The target was a helix-hairpin-helix domain-containing protein from Sphaerotilaceae.

Target sequence (possibly a single domain): MSFAKAERAKLLASPRIGPVVVLRLEQVGLDSLAKLRHVGVEDAIRLVCAHVGDTAWANRRRALQRVLREHLAIDQR

Starting antibody Fv, numbered sequentially along each chain: VH: QVKLVESGGGVVQPGRSLRLSCEASGFTIDGLLMHWVRQAPGKGLEWVAVISGNGGNTYYADSVKGRFTISRDNSKNTVFMQMDSLRAEDTAVYYCHRPYGSGGGYRDYWGQGTLVTVSS VL: DIQMTQSPSTLSASVGDRVTITCRASQFIDDSLAWYQQKPGKAPKLLIYKASNLYSGVPSRFSGSGSETHFTLTISSLQPDDVATYYCQEHLTIKPTFGQGTKVEIK

Folding the sequences together gives this model.
């Protein structure tokens, strides 16, 4: 479905993550921060880029990693 | 100990079908992208297909698109590849591959491969 | 899709020689490139990830360099155990394509 309101707000608080970025994550089935953390930011970007036709999202990599880090305790994966 | 074990290879005539399996042990594939890579005898590596963690997204090399279908059963920790309308040029060793993924922290994993031979 | 071009196709050198293999991407891949070693009858082994990072357990005589579209794998002093075929692979896209391979032989 969609990110929960609280998680959506955390994503949108980043200036590099707008509503289109959030929509694209939802379109590839990454509709929670738990799912995004599990698949990993790099594979999430690959999925989104494949969905939108190989557009590079490399500059959003750090923004997504920061959101995941701030939302949860230090990642132990 | 981490292992990827492919099975289901064999000798078949052109136009026939085979289904490959790749069973993982020592780690859980649920939520991870998984790949098939093939190598024709005496030739180089060719990426073939990928499936997303929940199975919702699949992508294929042009050489197999429309003929091969990648799938998964996360409850069995297994990835499959249905190969239809097989051709002589599909003759190869087929590897299951989990590439190193910095986002997921997983190491680089390969199976030992399963041989598919397509000949008259 | 990204095309990966390796050179040379075959390389023959003496033990102790410095060996360099190159890989060119048809488009920008940043540092998202891996190098693999494969011996006959075995699955490939990862040597280098993200262009220059040595994978765990790989001898320090192996190194990688490059970014954007031009990459190199270097063996500082070729050993008999390094006789193998080497492949680059781009890791930027969902379809991580391989170079055609470089066979390294001892003279």
């Amino acid at each position: 479905m969609s990110f929960a309101k609280a998680e959506r707000a955390k994503l949108l608080a980043s200036p590099r993550i707008g509503p289109v970025v959030v929509l694209r994550l939802e379109q590839v089935g990454l509709d929670s921060l738990a799912k995004l953390r599990h698949v990993g930011v790099e594979d999430a970007i690959r999925l989104v880029c494949a969905h939108v036709g190989d557009t590079a999202w490399a500059n959003r990599r750090r923004a997504l990693q920061r959101v995941l880090r701030e939302h949860l305790a230090i990642d132990q994966r | 100990q981490v292992k990827l074990v492919e099975s289901g290879g064999g000798v078949v005539q052109p136009g026939r079908s085979l289904r490959l399996s790749c069973e993982a042990s020592g780690f859980t594939i649920d939520g991870l992208l998984m790949h098939w890579v093939r190598q024709a005898p005496g030739k180089g590596l060719e990426w073939v297909a990928v499936i997303s963690g929940n199975g919702g997204n699949t992508y294929y090399a042009d050489s197999v698109k429309g003929r091969f279908t990648i799938s998964r059963d996360n409850s069995k920790n297994t990835v499959f590849m249905q190969m239809d309308s097989l051709r002589a040029e599909d003759t190869a060793v087929y590897y299951c591959h989990r590439p190193y993924g910095s986002g997921g922290g997983y190491r680089d994993y390969w199976g030992q491969g399963t041989l598919v031979t397509v000949s008259s | 899709d990204i095309q990966m071009t390796q050179s040379p196709s075959t390389l023959s050198a003496s033990v102790g020689d410095r060996v360099t293999i190159t890989c060119r991407a048809s488009q920008f891949i940043d540092d998202s490139l891996a190098w693999y070693q494969q011996k006959p009858g075995k699955a490939p082994k990862l040597l280098i990830y993200k262009a220059s990072n040595l994978y765990s357990g790989v001898p320090s005589r192996f190194s990688g360099s490059g970014s954007e579209t031009h990459f190199t794998l270097t063996i500082s002093s070729l050993q008999p155990d390094d006789v193998a075929t080497y492949y680059c692979q781009e890791h930027l896209t969902i379809k991580p394509t391989f170079g055609q391979g470089t066979k390294v032989e001892i003279k």

All structures and outcomes described here were computed, and none was measured experimentally.

Round 1 paired VH D30R with VH G31K and was predicted to be strongly deleterious. The backbone of VH D30 had hydrogen-bonded to target H38, while VH G31 had grazed target H38 and V39. Afterward, the Fv could not be placed reliably. Added positive charge may have been unfavorable near target K35 and R37, but the substitutions were not separated.

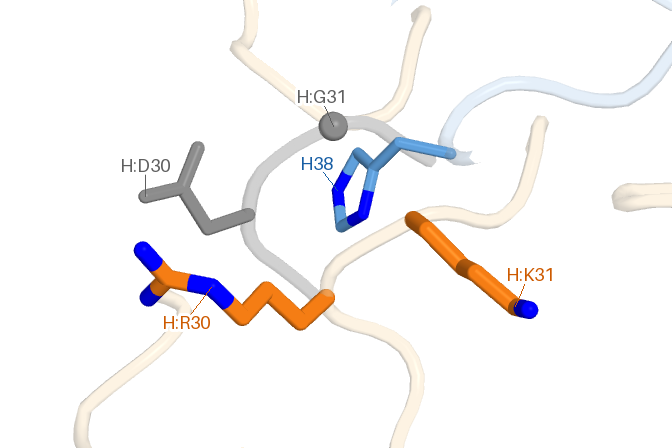
VH D30R and G31K near target H38, with old side chains in gray, new ones in orange and target residues in blue. Here and below, any dashes link polar atoms that lie close in one sampled model; the text goes by what most predictions agree on, which may be fewer bonds.

In round 2, VH Y59Q was predicted to be neutral. The tyrosine had rested against target A50, whereas glutamine made no consistent contact. The Fv shifted, adding a salt bridge from VL D31 to target R61 and packing between VL H91 and target R46, which may have offset the loss. The starting sequence remained the working design.

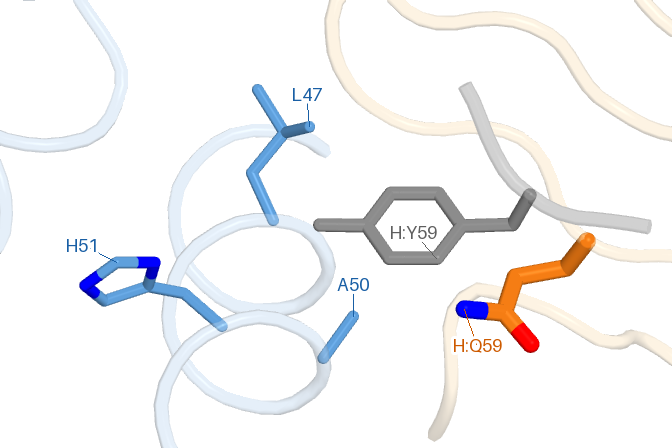
VH Y59Q with target L47, A50 and H51.

Round 3 tested VL I94S, which was predicted to be deleterious. Isoleucine had spanned target R46, L47 and A50, but serine kept only R46. The shifted Fv brought VL L92 against target T55, apparently too little to replace the lost hydrophobic packing.

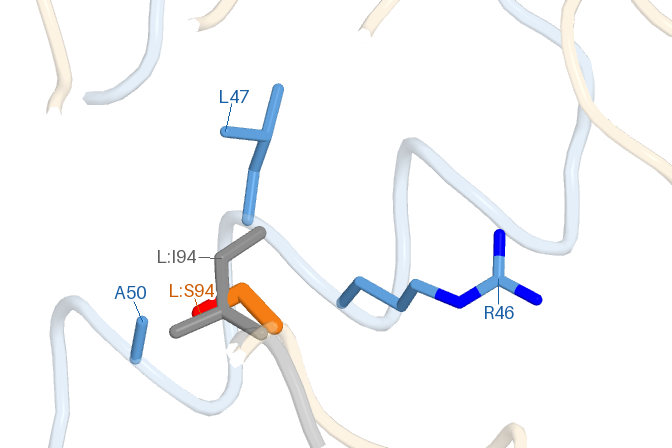
VL I94S with target R46, L47 and A50.

VH L32Y, in round 4, was also predicted to be deleterious. Leucine had lightly contacted target H38, and tyrosine found no stable partner, although VL L92 again met target T55. These small changes did not clearly explain the result.

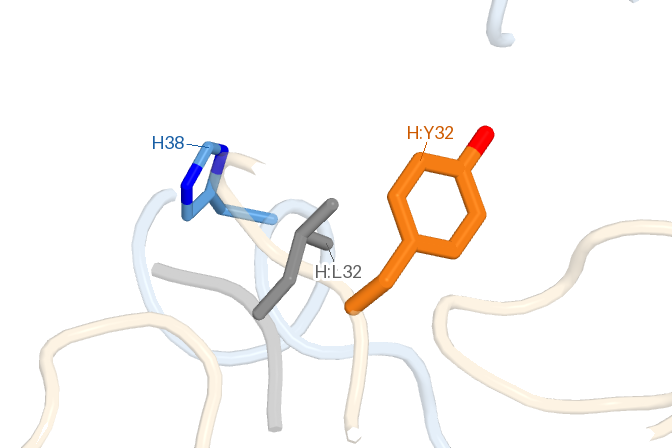
VH L32Y beside target H38.

For VH S52L in round 5, the predicted effect was deleterious. Leucine packed against target L47, which serine had only brushed, but the Fv moved, separating VH N57 from target L47 and VH Y59 from target A50. VL D31 gained a salt bridge to target R61, and VL L92 reached target T55. The larger side chain seemed to make its contact at its neighbors' expense.

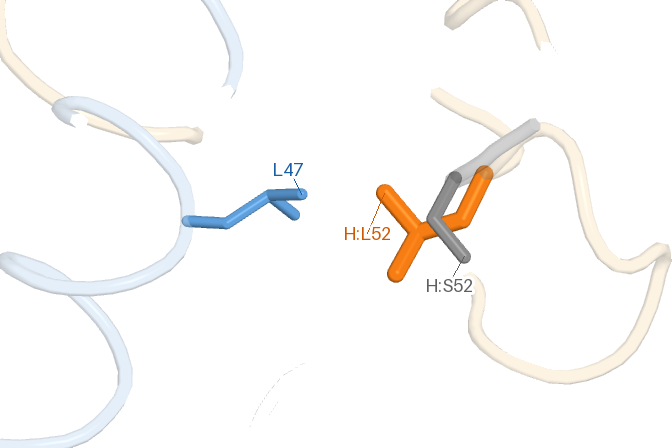
VH S52L beside target L47.

Round 6 combined VH Y106H and VL I94T, a pair predicted to be strongly deleterious. No dependable binding arrangement emerged. VH Y106 had lacked a consistent target contact, so disturbed packing of VL I94 against target R46, L47 and A50 was a plausible cause, though an effect on CDR-H3 shape could not be excluded.

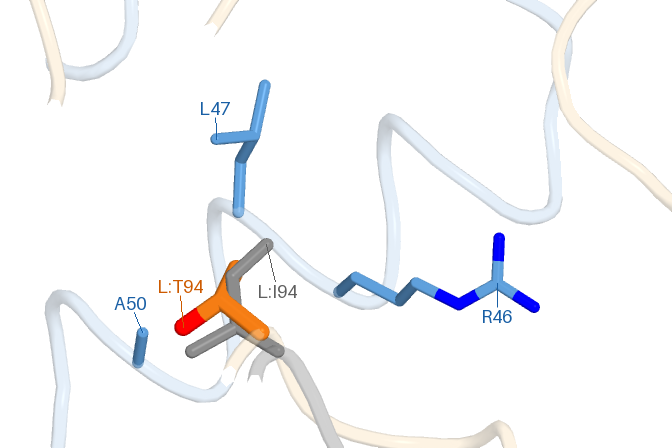
VL I94T with target R46, L47 and A50.

The round 7 substitution, VH L33A, was predicted to be deleterious. Leucine had lain against target D43, which alanine scarcely reached. VL I94 also lost target A50, while VL L92 gained target T55. A methyl group was probably too small to fill this site.

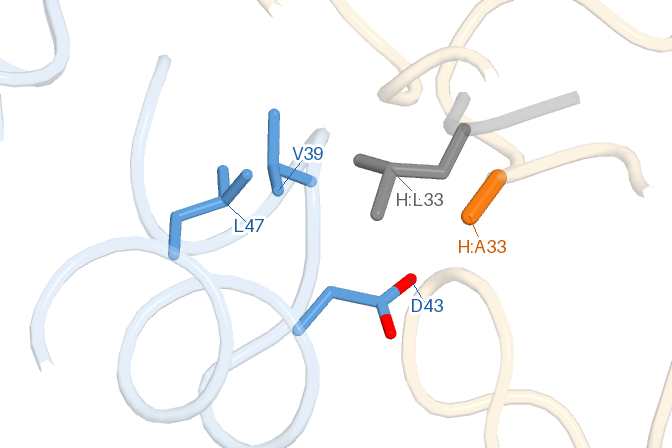
VH L33A with target V39, D43 and L47.

Round 8 tried VH L33F, and this too was predicted to be deleterious. Where leucine had packed against target D43, no contacts could now be assigned because the placement of the Fv was uncertain. The rigid ring may have fitted less readily.

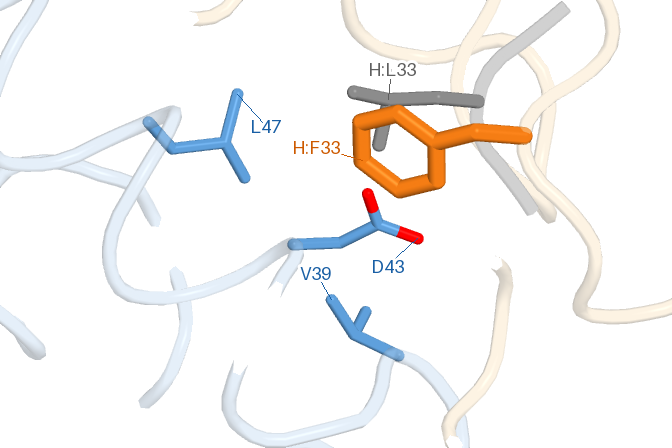
VH L33F with target V39, D43 and L47.

Together, VH G104D and VL I94Q were predicted to be strongly deleterious in round 9, leaving no reliable model of the complex. The glycine had just reached target G40, and the isoleucine had covered target R46, L47 and A50. A polar replacement for VL I94 may again have been costly, but the aspartate's share was unknown.

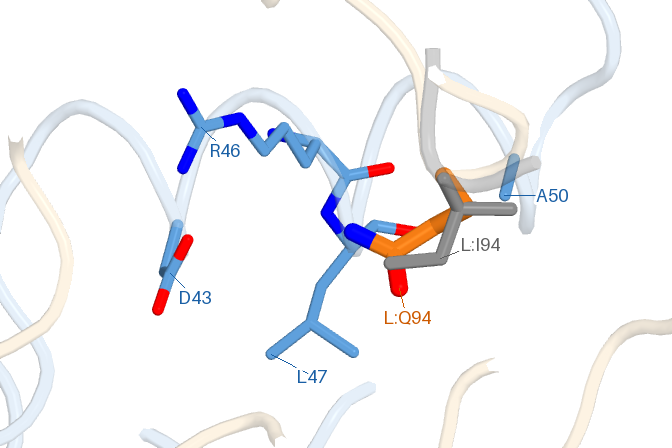
VL I94Q with target D43, R46, L47 and A50.

Round 10 joined VH L33F with VL I94V, and the predicted effect was deleterious. Phenylalanine kept target D43 and added L47, while valine held target R46 and A50 but lost L47. Backbone hydrogen bonds appeared from VH G103 to target R77 and from VL F28 to target T55, and VL F28 also packed against target A56. These mixed changes offered no clear explanation, and the working design was still the starting sequence.

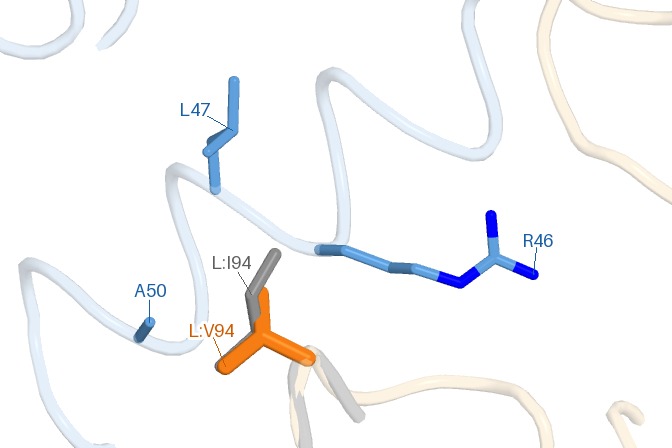
VL I94V with target R46, L47 and A50.

In round 11, VH G31D with VL L92F was predicted to be beneficial. The Fv shifted, and where glycine had made only glancing contact, aspartate packed against target K35 and H38 and hydrogen-bonded to H38. A carboxylate plausibly suited this basic stretch of helix, consistent with round 1. VL F92 retained leucine's light contact with target R46 and added one with R61. Neither substitution was tested alone, and both entered the working design.

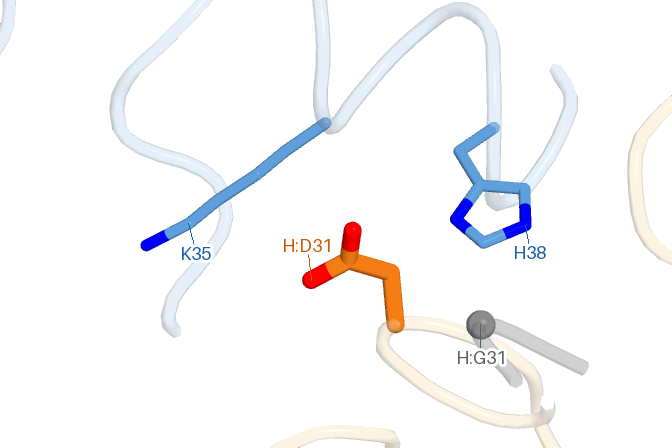
VH G31D with target K35 and H38.

Against this new working design, VH D31Y was predicted to be deleterious in round 12. Tyrosine preserved the packing against target K35 and H38 but lost the hydrogen bond. This suggested that aspartate's hydrogen bond or charge mattered beyond simply filling space.

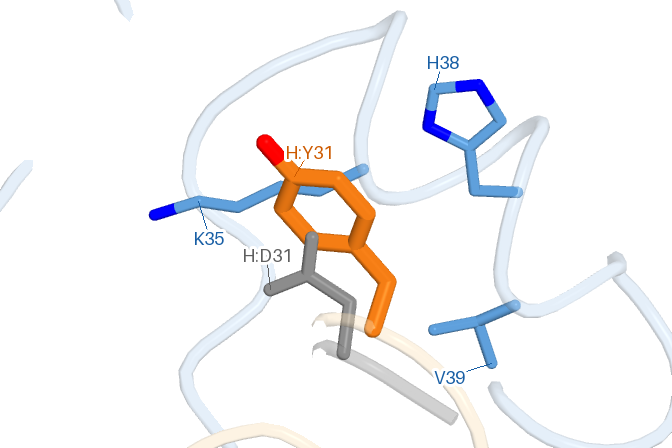
VH D31Y with target K35, H38 and V39.

Round 13 introduced VH L33Q, which was predicted to be strongly deleterious. With the leucine that had contacted target D43 replaced, the complex could not be modelled confidently. Despite its acidic neighbor, this site appeared to favor a nonpolar side chain of leucine's shape.

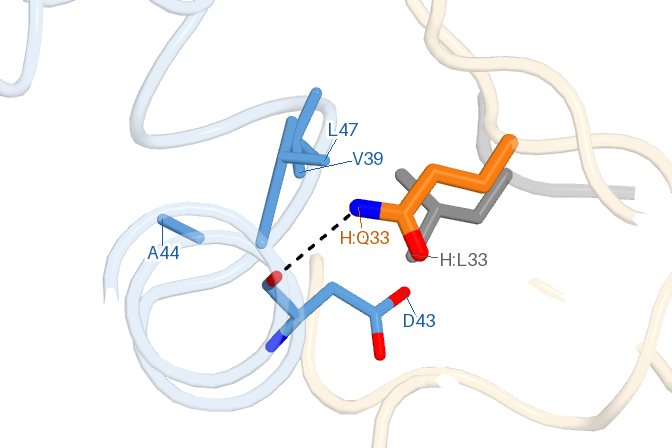
VH L33Q with target V39, D43, A44 and L47.

VH S52L returned in round 14 and was predicted to be strongly deleterious. In this working design, serine already packed against target L47. Leucine did likewise, but VH N57 lost that residue, and VH D31 lost both its packing and its hydrogen bond with target H38. VL F92 gained target T55. As in round 5, the extra bulk seemed to displace other contacts.

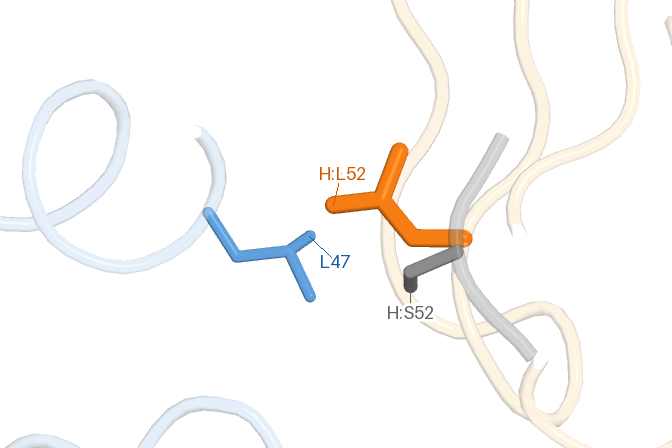
VH S52L next to target L47.

Round 15 tested VH G104N, which was predicted to be beneficial. Glycine had skimmed target H38, V39 and G40, whereas asparagine made no persistent target contact. Elsewhere in CDR-H3, VH R98 formed a salt bridge with target D43. The effect was probably indirect, perhaps through a change in loop conformation once the flexible glycine was replaced. The working design took on this substitution.

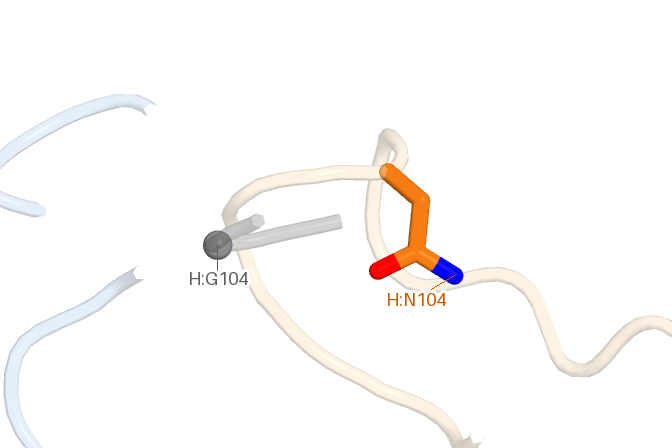
VH G104N, with the previous binder superimposed on the new pose and no target residue near enough to draw.

For VH N57E in round 16, the predicted effect was neutral. Glutamate kept asparagine's packing against target L47, reached target V28 and hydrogen-bonded to target H51. The cost of partly burying a charge may have cancelled these gains, and the substitution was not retained.

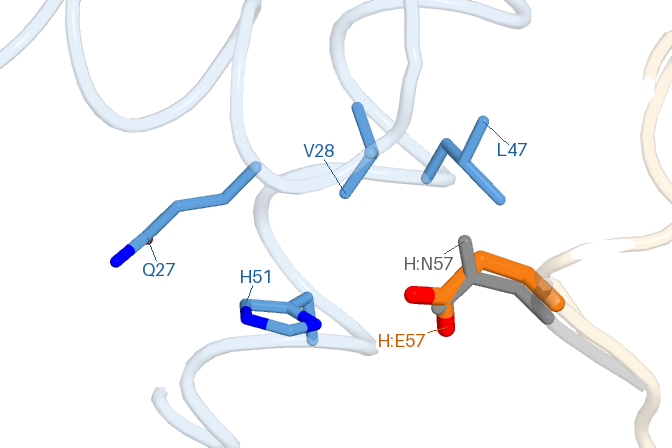
VH N57E with target Q27, V28, L47 and H51.

The best design overall was that of round 15, carrying VH G31D, VH G104N and VL L92F. Together these were predicted to be strongly beneficial relative to the start, although confidence in the modelled interface was moderate.

Final sequence: VH: QVKLVESGGGVVQPGRSLRLSCEASGFTIDDLLMHWVRQAPGKGLEWVAVISGNGGNTYYADSVKGRFTISRDNSKNTVFMQMDSLRAEDTAVYYCHRPYGSGNGYRDYWGQGTLVTVSS VL: DIQMTQSPSTLSASVGDRVTITCRASQFIDDSLAWYQQKPGKAPKLLIYKASNLYSGVPSRFSGSGSETHFTLTISSLQPDDVATYYCQEHFTIKPTFGQGTKVEIK

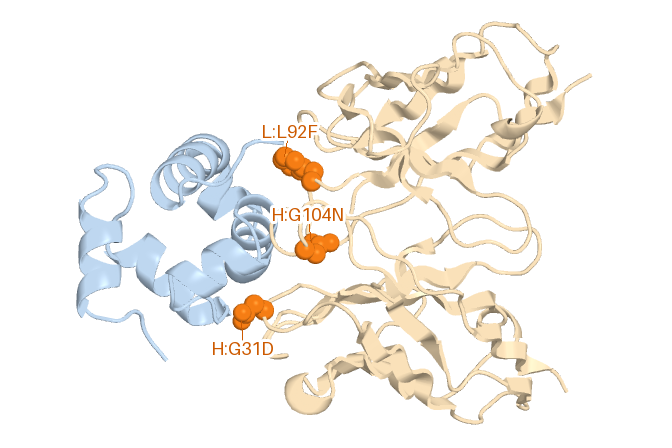
The whole final complex, with the target in pale blue, the binder in pale orange and the side chains from VH G31D, VH G104N and VL L92F as orange spheres.

The predictions favored a binder that covered the target helix bearing D43, R46, L47 and A50 with medium-sized aliphatic side chains, namely VH L33 and VL I94. A small VH S52 left room for VH N57 beside target L47. VH N57 tolerated glutamate, and VH Y59, against target A50, tolerated glutamine. Polar contacts flanked this packing: VH R98 paired with target D43 when VH N104 was present, and the VL H91 backbone hydrogen-bonded to target R46. Near target K35 and H38, the preferred design placed an acidic hydrogen-bond acceptor, VH D31, with the VH D30 backbone and VH L32 also engaging H38. In the final model, VL F92 packed against target R61 and made a backbone hydrogen bond to it, while VL K50 lay near target R69, a possible repulsion that went untested. The predictions disfavored a basic pair at VH 30 and 31, tyrosine at VH 31 or 32, leucine's bulk at VH 52, small, aromatic or polar replacements for VH L33, and every variant with a polar residue at VL 94.